Our target was human Pleckstrin homology domain-containing family M member 2, specifically its RUN domain.

Target sequence: RNHDKVLQRLCEHLDHALLYGLQDLSSGYWVLVVHFTRREAIKQIEVLQHVATNLGRSRAWLYLALNENSLESYLRLFQENLGLLHKYYVKNALVCSHDHLTLFLTLVSGLEFIRFELDLDAP

Starting nanobody, numbered sequentially along the chain: EVQLVESGGGLVQPGGSLTLSCAASGFTFDILDMAWYRQAPGKKRELVAYIYSDGFTNYMKSVKGRFTISRDNAKNSVYLQMNSLRAEDTAVYYCAADDFFRLREYWGQGTLVTVSS

In silico complex, binder last:
Amino acid sequence: RNHDKVLQRLCEHLDHALLYGLQDLSSGYWVLVVHFTRREAIKQIEVLQHVATNLGRSRAWLYLALNENSLESYLRLFQENLGLLHKYYVKNALVCSHDHLTLFLTLVSGLEFIRFELDLDAP
Amino acid sequence: EVQLVESGGGLVQPGGSLTLSCAASGFTFDILDMAWYRQAPGKKRELVAYIYSDGFTNYMKSVKGRFTISRDNAKNSVYLQMNSLRAEDTAVYYCAADDFFRLREYWGQGTLVTVSS
């Protein structure tokens, strides 16, 4: 359906924004978000049989954050922890730039009216 | 079933150019995100270049400006144009496909690129 394509493109754009400015693209943003993510969610993602890369784990995390309507809360934690972000991101990365992150937060806050039901382990 | 078949690897001198190709079969190519990874002996596999289903790209730092990933949805193919090759680019290069929405990752068998005098 056209709606499925729209959802995929939304998720891909969010993924791209989070990847922008990573020092090691192969690591994805997974290496950052594990510092803020509850232990049960980390385990849920780590046992996914179809996901073998940290890019894939990053995307699984994004799905979980969207399903739980928690992505905005995580972005606010990034703002409060820039020292940790600079370990993984260059200083002009989207998530490290005050102006870009503020715009990203505005967009993400609008997503609270969308109910996401993304399947992390679809057949 | 998804199959990914790489081609175009070989021996090339430093400063030279090489084009890798990857043909995909087994499902709808236009929804796949595609990537090239590489692995040198004794090193971890690393992402070289990524191309989303809508054509947007990302590159690892050391290849940006020298390598170009592209896709041809009509031919179900992804390409890696490698220019200004260096000895450190020597590796087995793997084509990968991500079914982004289902979180499924598929891999080719690899093609060897050797950059040597």

Every structure and binding outcome here is a computational estimate, and none has been measured.

## Variant 1: S53T

We began in the binder's CDR2 with S53T, at a serine that hydrogen-bonded to target E12. In silico, affinity improved slightly over the starting design, and this variant became the reference, our best design so far. Threonine kept the bond and also packed against E12, so its extra methyl group probably made the fit a little snugger.

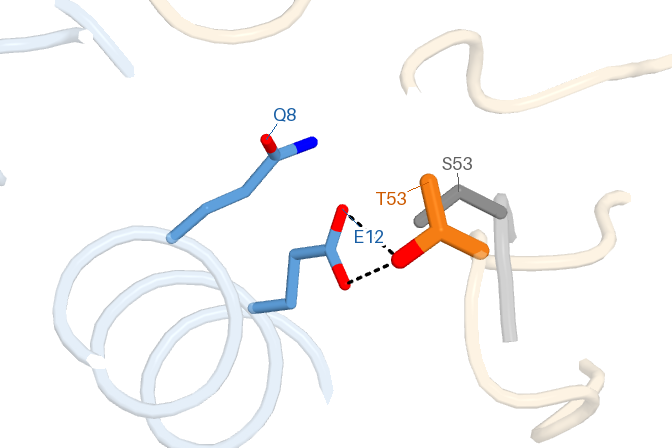
S53T beside target Q8 and E12, with the old side chain in gray, the new one in orange and target residues in blue. The close-ups each come from a single predicted structure, whose polar contacts are dashed; the text goes by what most predictions agree on, which may be fewer bonds.

## Variant 2: D33R+Y52E+F56L

Binder D33 sat near the like-charged target E12, Y52 hydrogen-bonded to target D15 and H16, and F56 rested on target H13 and H16. Our model estimated that the three substitutions diminished binding. R33 formed a salt bridge with target D15 but approached target R59, while E52 paired with R59 but approached E12 and D15. On this patch of mixed charge, each new attraction apparently brought repulsion with it.

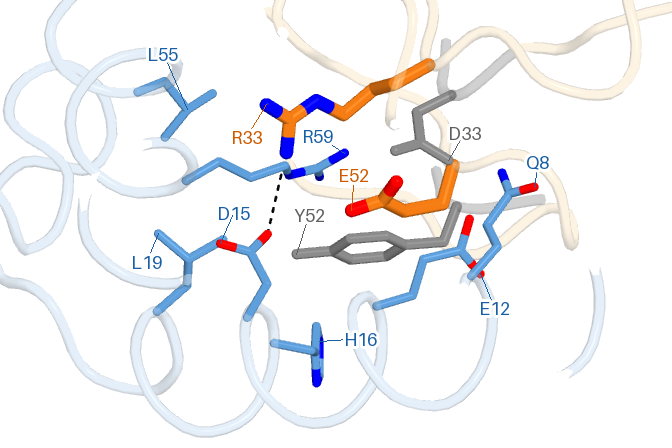
Y52E and D33R near target E12, D15, H16 and R59.

## Variant 3: R104Y

In CDR3, R104 hydrogen-bonded to target H50 and the backbone of target A122. R104Y versus the reference was predicted to be about equivalent. Tyrosine held on to H50 and gave up A122, suggesting that neither the backbone bond nor the positive charge mattered much.

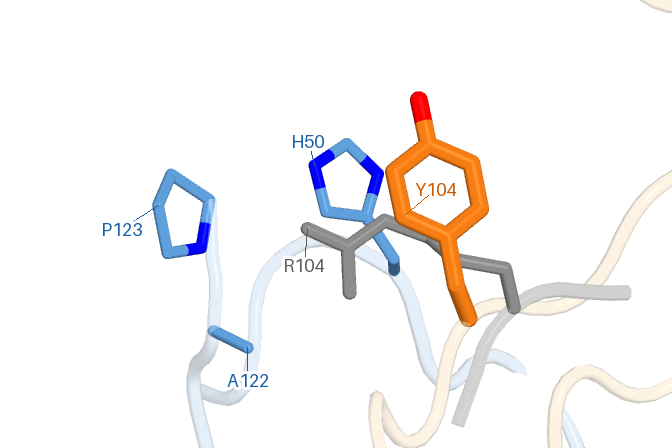
R104Y with target H50, A122 and P123.

## Variant 4: D33N+F100I+R102L

Binder F100 lay across target C11, E12, D15, R59 and Y63, while D33 neighbored E12 and R102 bonded to the backbone of target P123. With these substitutions, affinity was expected to decrease. Isoleucine still bonded to Y63 through its backbone but packed only against D15 and R59. N33 grazed E12, and the backbone of L102 bonded to target H50. Losing the broad ring was a plausible cause, though it was not tested separately here.

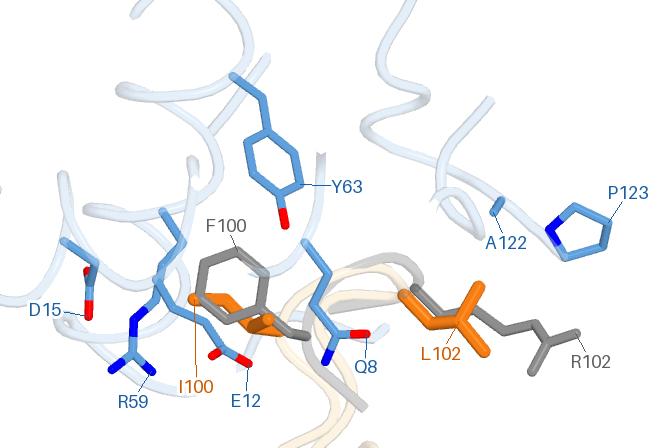
F100I and R102L among target D15, R59, Y63 and P123.

## Variant 5: F101L

The next ring in CDR3, F101, touched target N2, H3, L7, Q8, Y63 and L118. In silico, the F101L variant's affinity improved, and it became the reference. Leucine settled against target D4, L7 and Q8 and lost the backbone bond to Y63, while binder F100 gained contact with Q8. A compact hydrophobic side chain may have fitted this helix better despite its shorter reach.

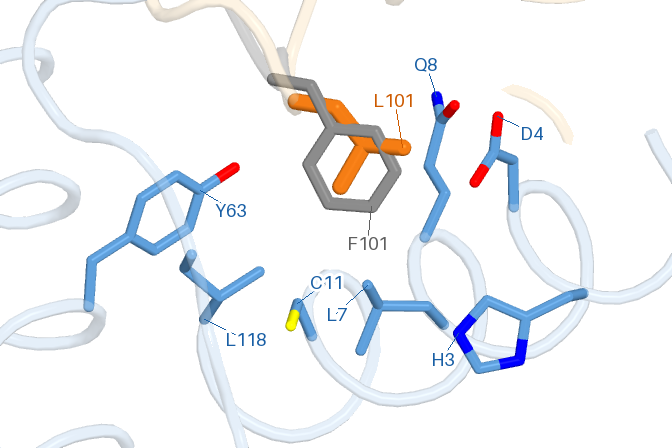
F101L against target D4, L7, Q8 and Y63.

## Variant 6: D54H+F100E+L103R

Binder D54 hydrogen-bonded to target H13, F100 covered the patch around target E12 and D15, and L103 nestled among target R59, A60, Y63 and L120. Our model estimated that this combination greatly diminished binding. The binder could not be placed reliably, leaving no new contacts to read. Putting charges where two hydrophobic side chains had packed was the likely problem.

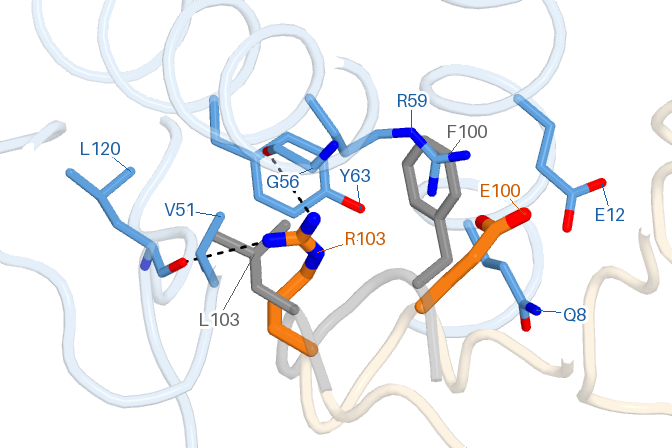
L103R and F100E with target E12, R59, Y63 and L120.

## Variant 7: I31D+D54S+N58L

In CDR1, I31 bonded through its backbone to target Q8. In CDR2, D54 sat close to the acidic target E12, and N58 touched target L25. Against the reference, predicted binding was slightly stronger, and all three substitutions were carried forward.

D31 kept the backbone bond and added a salt bridge to target K5. S54 removed a like charge near E12, giving up a bond to target H13, and L58 spread over target H16, L19 and L25. Better charge matching or wider hydrophobic packing could each have contributed.

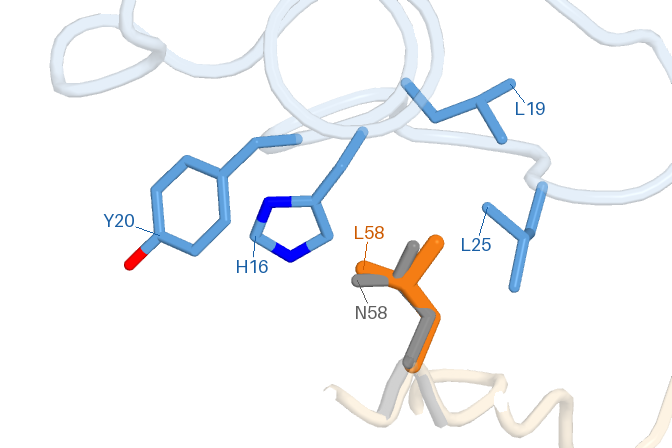
N58L beside target H16, L19, Y20 and L25.

## Variant 8: D31I+D33A+F100M

Binder D31 now paired with target K5, D33 still faced target E12, and F100 stretched from target Q8 to Y63. With all three replaced, affinity was expected to stay put. I31 packed on K5, A33 brushed E12, and M100 covered only target E12, D15 and R59. Binder D30 took over the salt bridge to K5, which may have cushioned the losses.

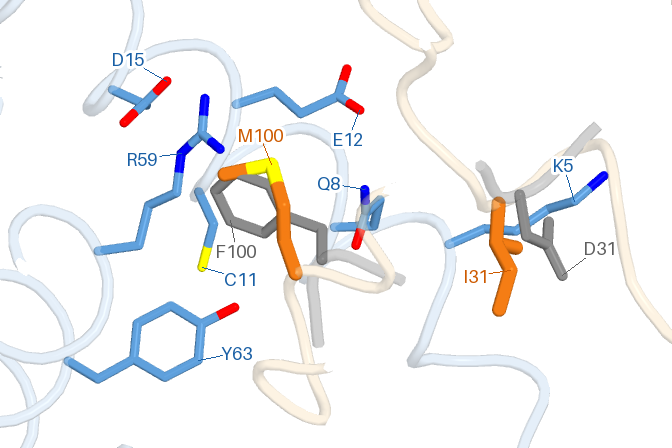
F100M and D31I with target K5, Q8, E12, D15 and R59.

## Variant 9: L101Y+R104T+E105M

Along CDR3, L101 leaned on target D4, L7 and Q8, R104 touched target H50, and E105 hydrogen-bonded to target A52 and T53. In silico, affinity declined relative to the reference. Tyrosine left the helix for target R1 and N2, T104 hardly reached H50, and M105 found no lasting partner. The lost helix packing or the lost hydrogen bonds could have been responsible.

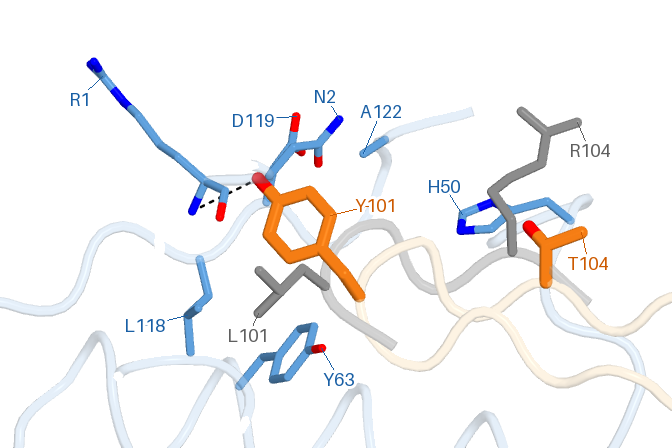
L101Y and R104T near target R1, N2 and H50.

## Variant 10: D30S+F56G

Binder D30 made no consistent contact from CDR1, and F56 rested on target H16. Our model estimated that the pair left binding essentially unchanged. S30 was equally uninvolved, and glycine scarcely met H16. Since a whole ring could go, position 56 probably contributed little.

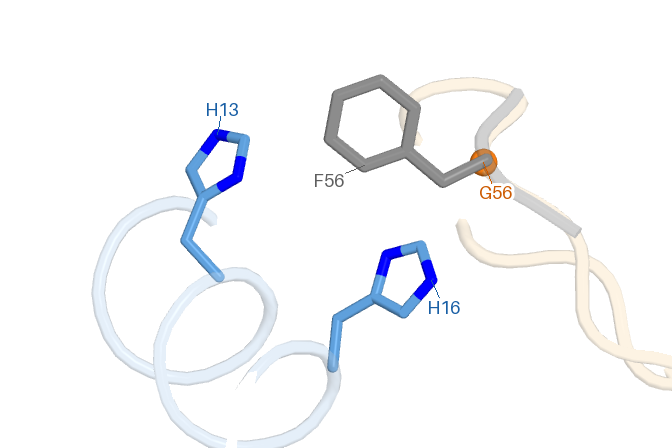
F56G next to target H13 and H16.

## Variant 11: T53N+R104S

The binder's T53 bonded to and packed against target E12, while R104 lay on target H50. Variant versus reference came out about equivalent in the prediction. Asparagine hydrogen-bonded to target R9 and E12, perhaps trading packing for a polar contact of similar worth. Serine let go of H50 and only skimmed target P123, again suggesting that position 104 was permissive.

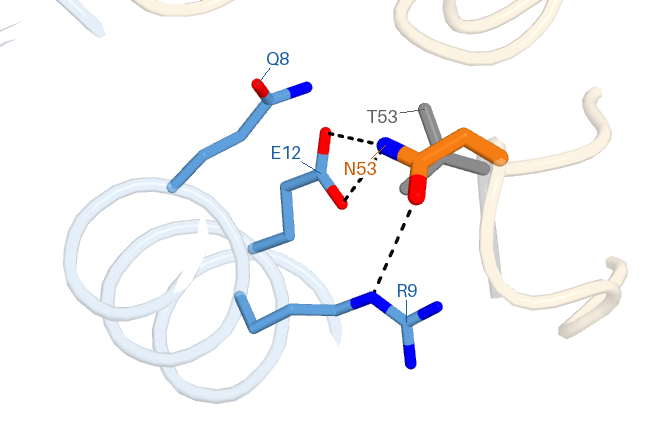
T53N with target Q8, R9 and E12.

## Variant 12: L32Y+D33P

Back in CDR1, L32 had no stable contact, and D33 remained near the negative charge of target E12. With L32Y+D33P, affinity was expected to increase, and this became the reference.

Y32 made no steady contact either, and P33 only brushed target Q8 and E12, so direct contacts explained little. Removing the repulsion may have helped, but earlier combinations that replaced D33 had brought no gain. Proline or tyrosine might also have steadied the loop.

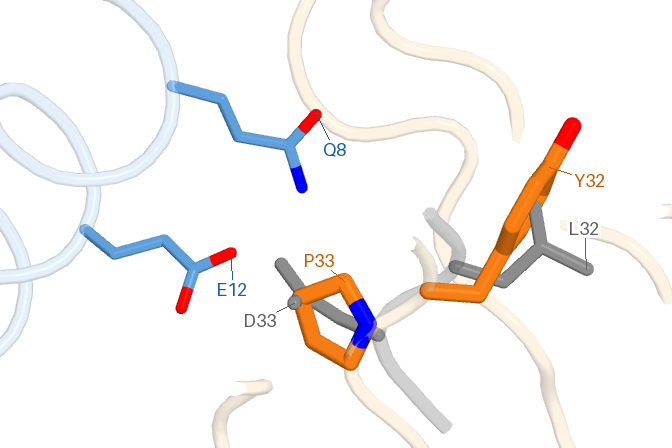
D33P and L32Y near target Q8 and E12.

## Variant 13: F100R+L103R

Binder F100 and L103 both packed against target R59 and Y63, with L103 also reaching target V51, A60 and L120. In silico, affinity fell far below the reference. No dependable bound arrangement emerged. The arginines would presumably have had to shed water beside the positive R59, a costly substitute for hydrophobic packing.

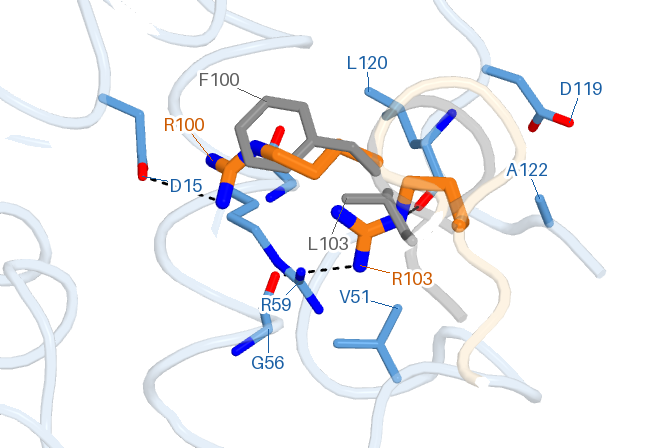
L103R and F100R among target D15, V51, R59 and L120.

## Variant 14: T53Y+L101W

Binder T53 held target E12 through side chain and backbone, and L101 sat on target L7, Q8 and C11. Our model estimated that enlarging both diminished binding. Tyrosine abandoned E12 for target R9. Tryptophan kept the helix contacts and added target N2, Y63 and L118, yet that wider reach apparently could not offset the lost bonds or the cost of fitting its bulk.

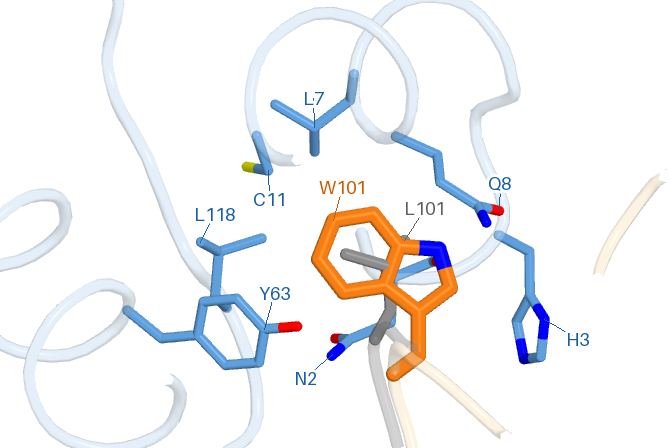
L101W against target N2, L7, Q8, C11, Y63 and L118.

## Variant 15: F100M

Here binder F100, packed on target Q8, C11, E12, D15, R59 and Y63, was replaced alone. F100M versus the reference was predicted to be weaker. Methionine kept the backbone bond to Y63 but no longer packed against Y63 or Q8, suggesting that a flat ring filled this site better. In variant 8, the accompanying substitutions or the different CDR1 may have masked that cost.

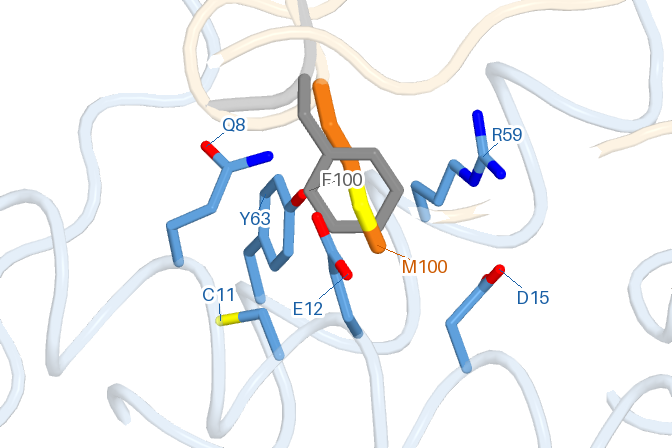
F100M with target Q8, C11, E12, D15, R59 and Y63.

## Variant 16: F56S+L103V

Binder F56 touched target H13 and H16, and L103 lay among target V51, R59, A60, Y63 and L120. With both shortened, affinity was expected to hold roughly steady. Serine barely reached H16. Valine lost A60 and L120 but kept the others and gained target G56, so a smaller hydrophobic residue seemed sufficient.

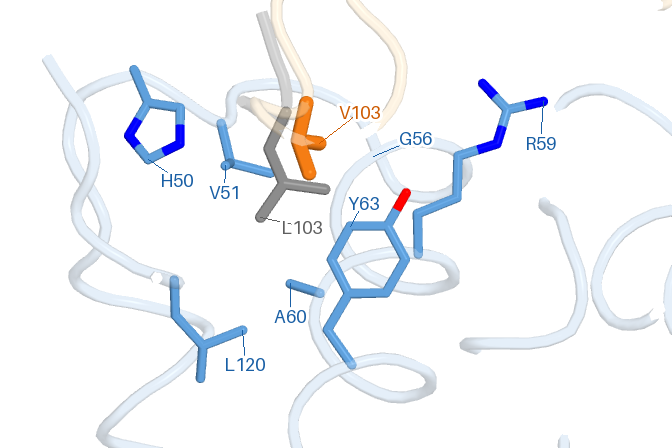
L103V among target V51, G56, R59 and Y63.

## Variant 17: Y52I+L103H+E105Q

Binder Y52 hydrogen-bonded to target D15 and H16, L103 occupied its site by target R59 and Y63, and E105 by now only grazed target T53. In silico, this variant's affinity was on par with the reference. I52 lost those bonds but packed on target E12 and H13. H103 retained R59 and Y63 and bonded to the backbone of target G56, while Q105 had no regular partner. The new contacts may have balanced the losses.

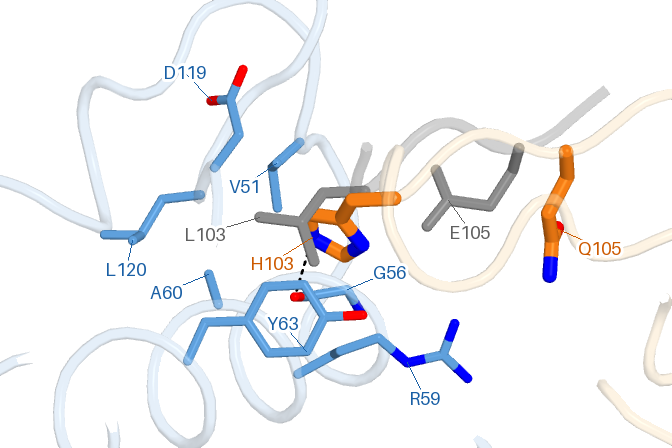
L103H and E105Q near target G56, R59 and Y63.

## Variant 18: Y52T+T57Q+L58N

In CDR2, Y52 covered target E12, D15 and H16, T57 brushed H16, and L58 spanned target H16, L19, Y20 and L25. Our model estimated that these substitutions sharply diminished binding. T52 kept only H16, N58 kept only L25, and Q57 made no stable contact. Because isoleucine at 52 had been tolerated, and the combination introducing L58 had gained only slightly, thinning both contacts together may have been what hurt.

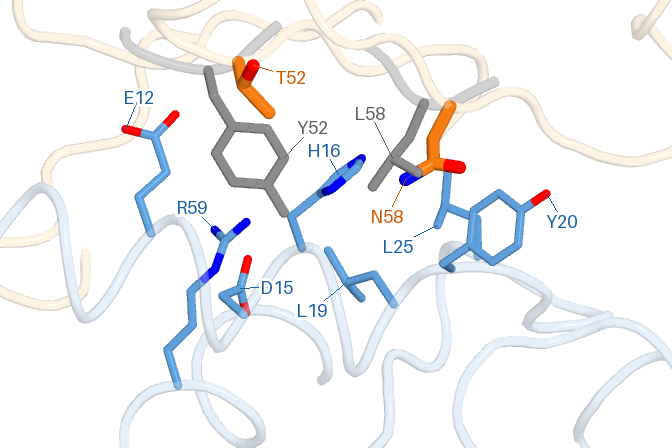
Y52T and L58N beside target E12, D15, H16, L19 and L25.

## Variant 19: P33Y+F100I+L101V

Binder P33 lightly touched target Q8 and E12, F100 filled its broad site, and L101 rested on target L7, Q8 and C11. With these substitutions, affinity was expected to decrease. Y33 packed on target E12 and R59, but I100 retained only its backbone bond to target Y63, and V101 shifted to target N2 and H3. The new ring probably could not replace the packing lost from CDR3.

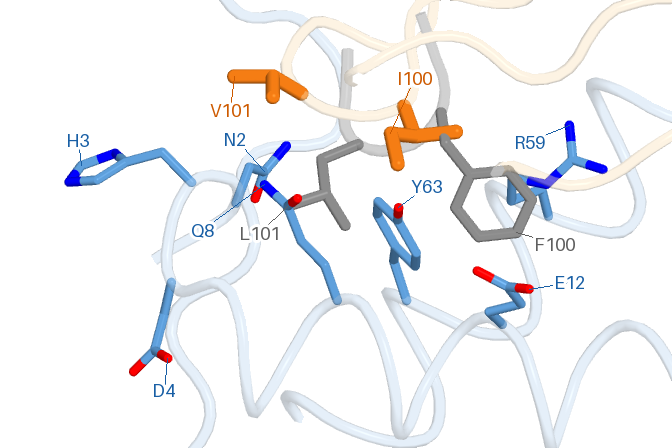
F100I and L101V with target N2, H3, Q8 and Y63.

## What the predictions favored

The best design was variant 12, which carried I31D+L32Y+D33P+S53T+D54S+N58L+F101L. It was predicted to bind far better than the starting nanobody, with a confidently modeled interface.

Final sequence: EVQLVESGGGLVQPGGSLTLSCAASGFTFDDYPMAWYRQAPGKKRELVAYIYTSGFTLYMKSVKGRFTISRDNAKNSVYLQMNSLRAEDTAVYYCAADDFLRLREYWGQGTLVTVSS

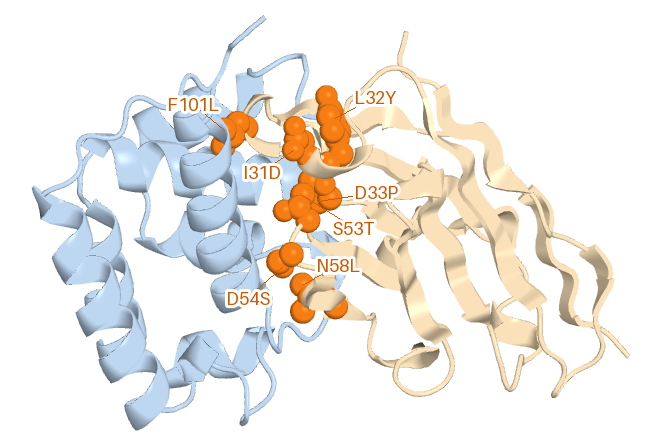
The whole final complex, with the target in pale blue, the binder in pale orange and side chains that differ from the start as orange spheres.

The predictions favored a hydrophobic center in CDR3. Binder position 100 did best with phenylalanine, spanning target Q8 to D15 and reaching R59 and Y63. Position 101 did best with leucine against target L7, Q8 and C11, while 103 accepted leucine or, in combinations, valine or histidine. Binder D98 and Y50 held target R59, and framework L47 met target L25 and S26, though none of these three was varied.

Around that center, the favored binder had threonine at 53 bonding to target E12, a sizable side chain such as tyrosine at 52, and leucine at 58 over target L19 and L25. It also had an acid at 31 near target K5 and uncharged residues at 33 and 54 near E12, although these, like L58, arrived with other substitutions. Binder positions 56 and 104 were forgiving.

The predictions argued against losing the ring at 100, placing aromatic residues at 101, adding charges amid target E12, D15 and R59, and putting small polar residues at both 52 and 58. Above all, they disfavored charging binder positions 100 and 103 together.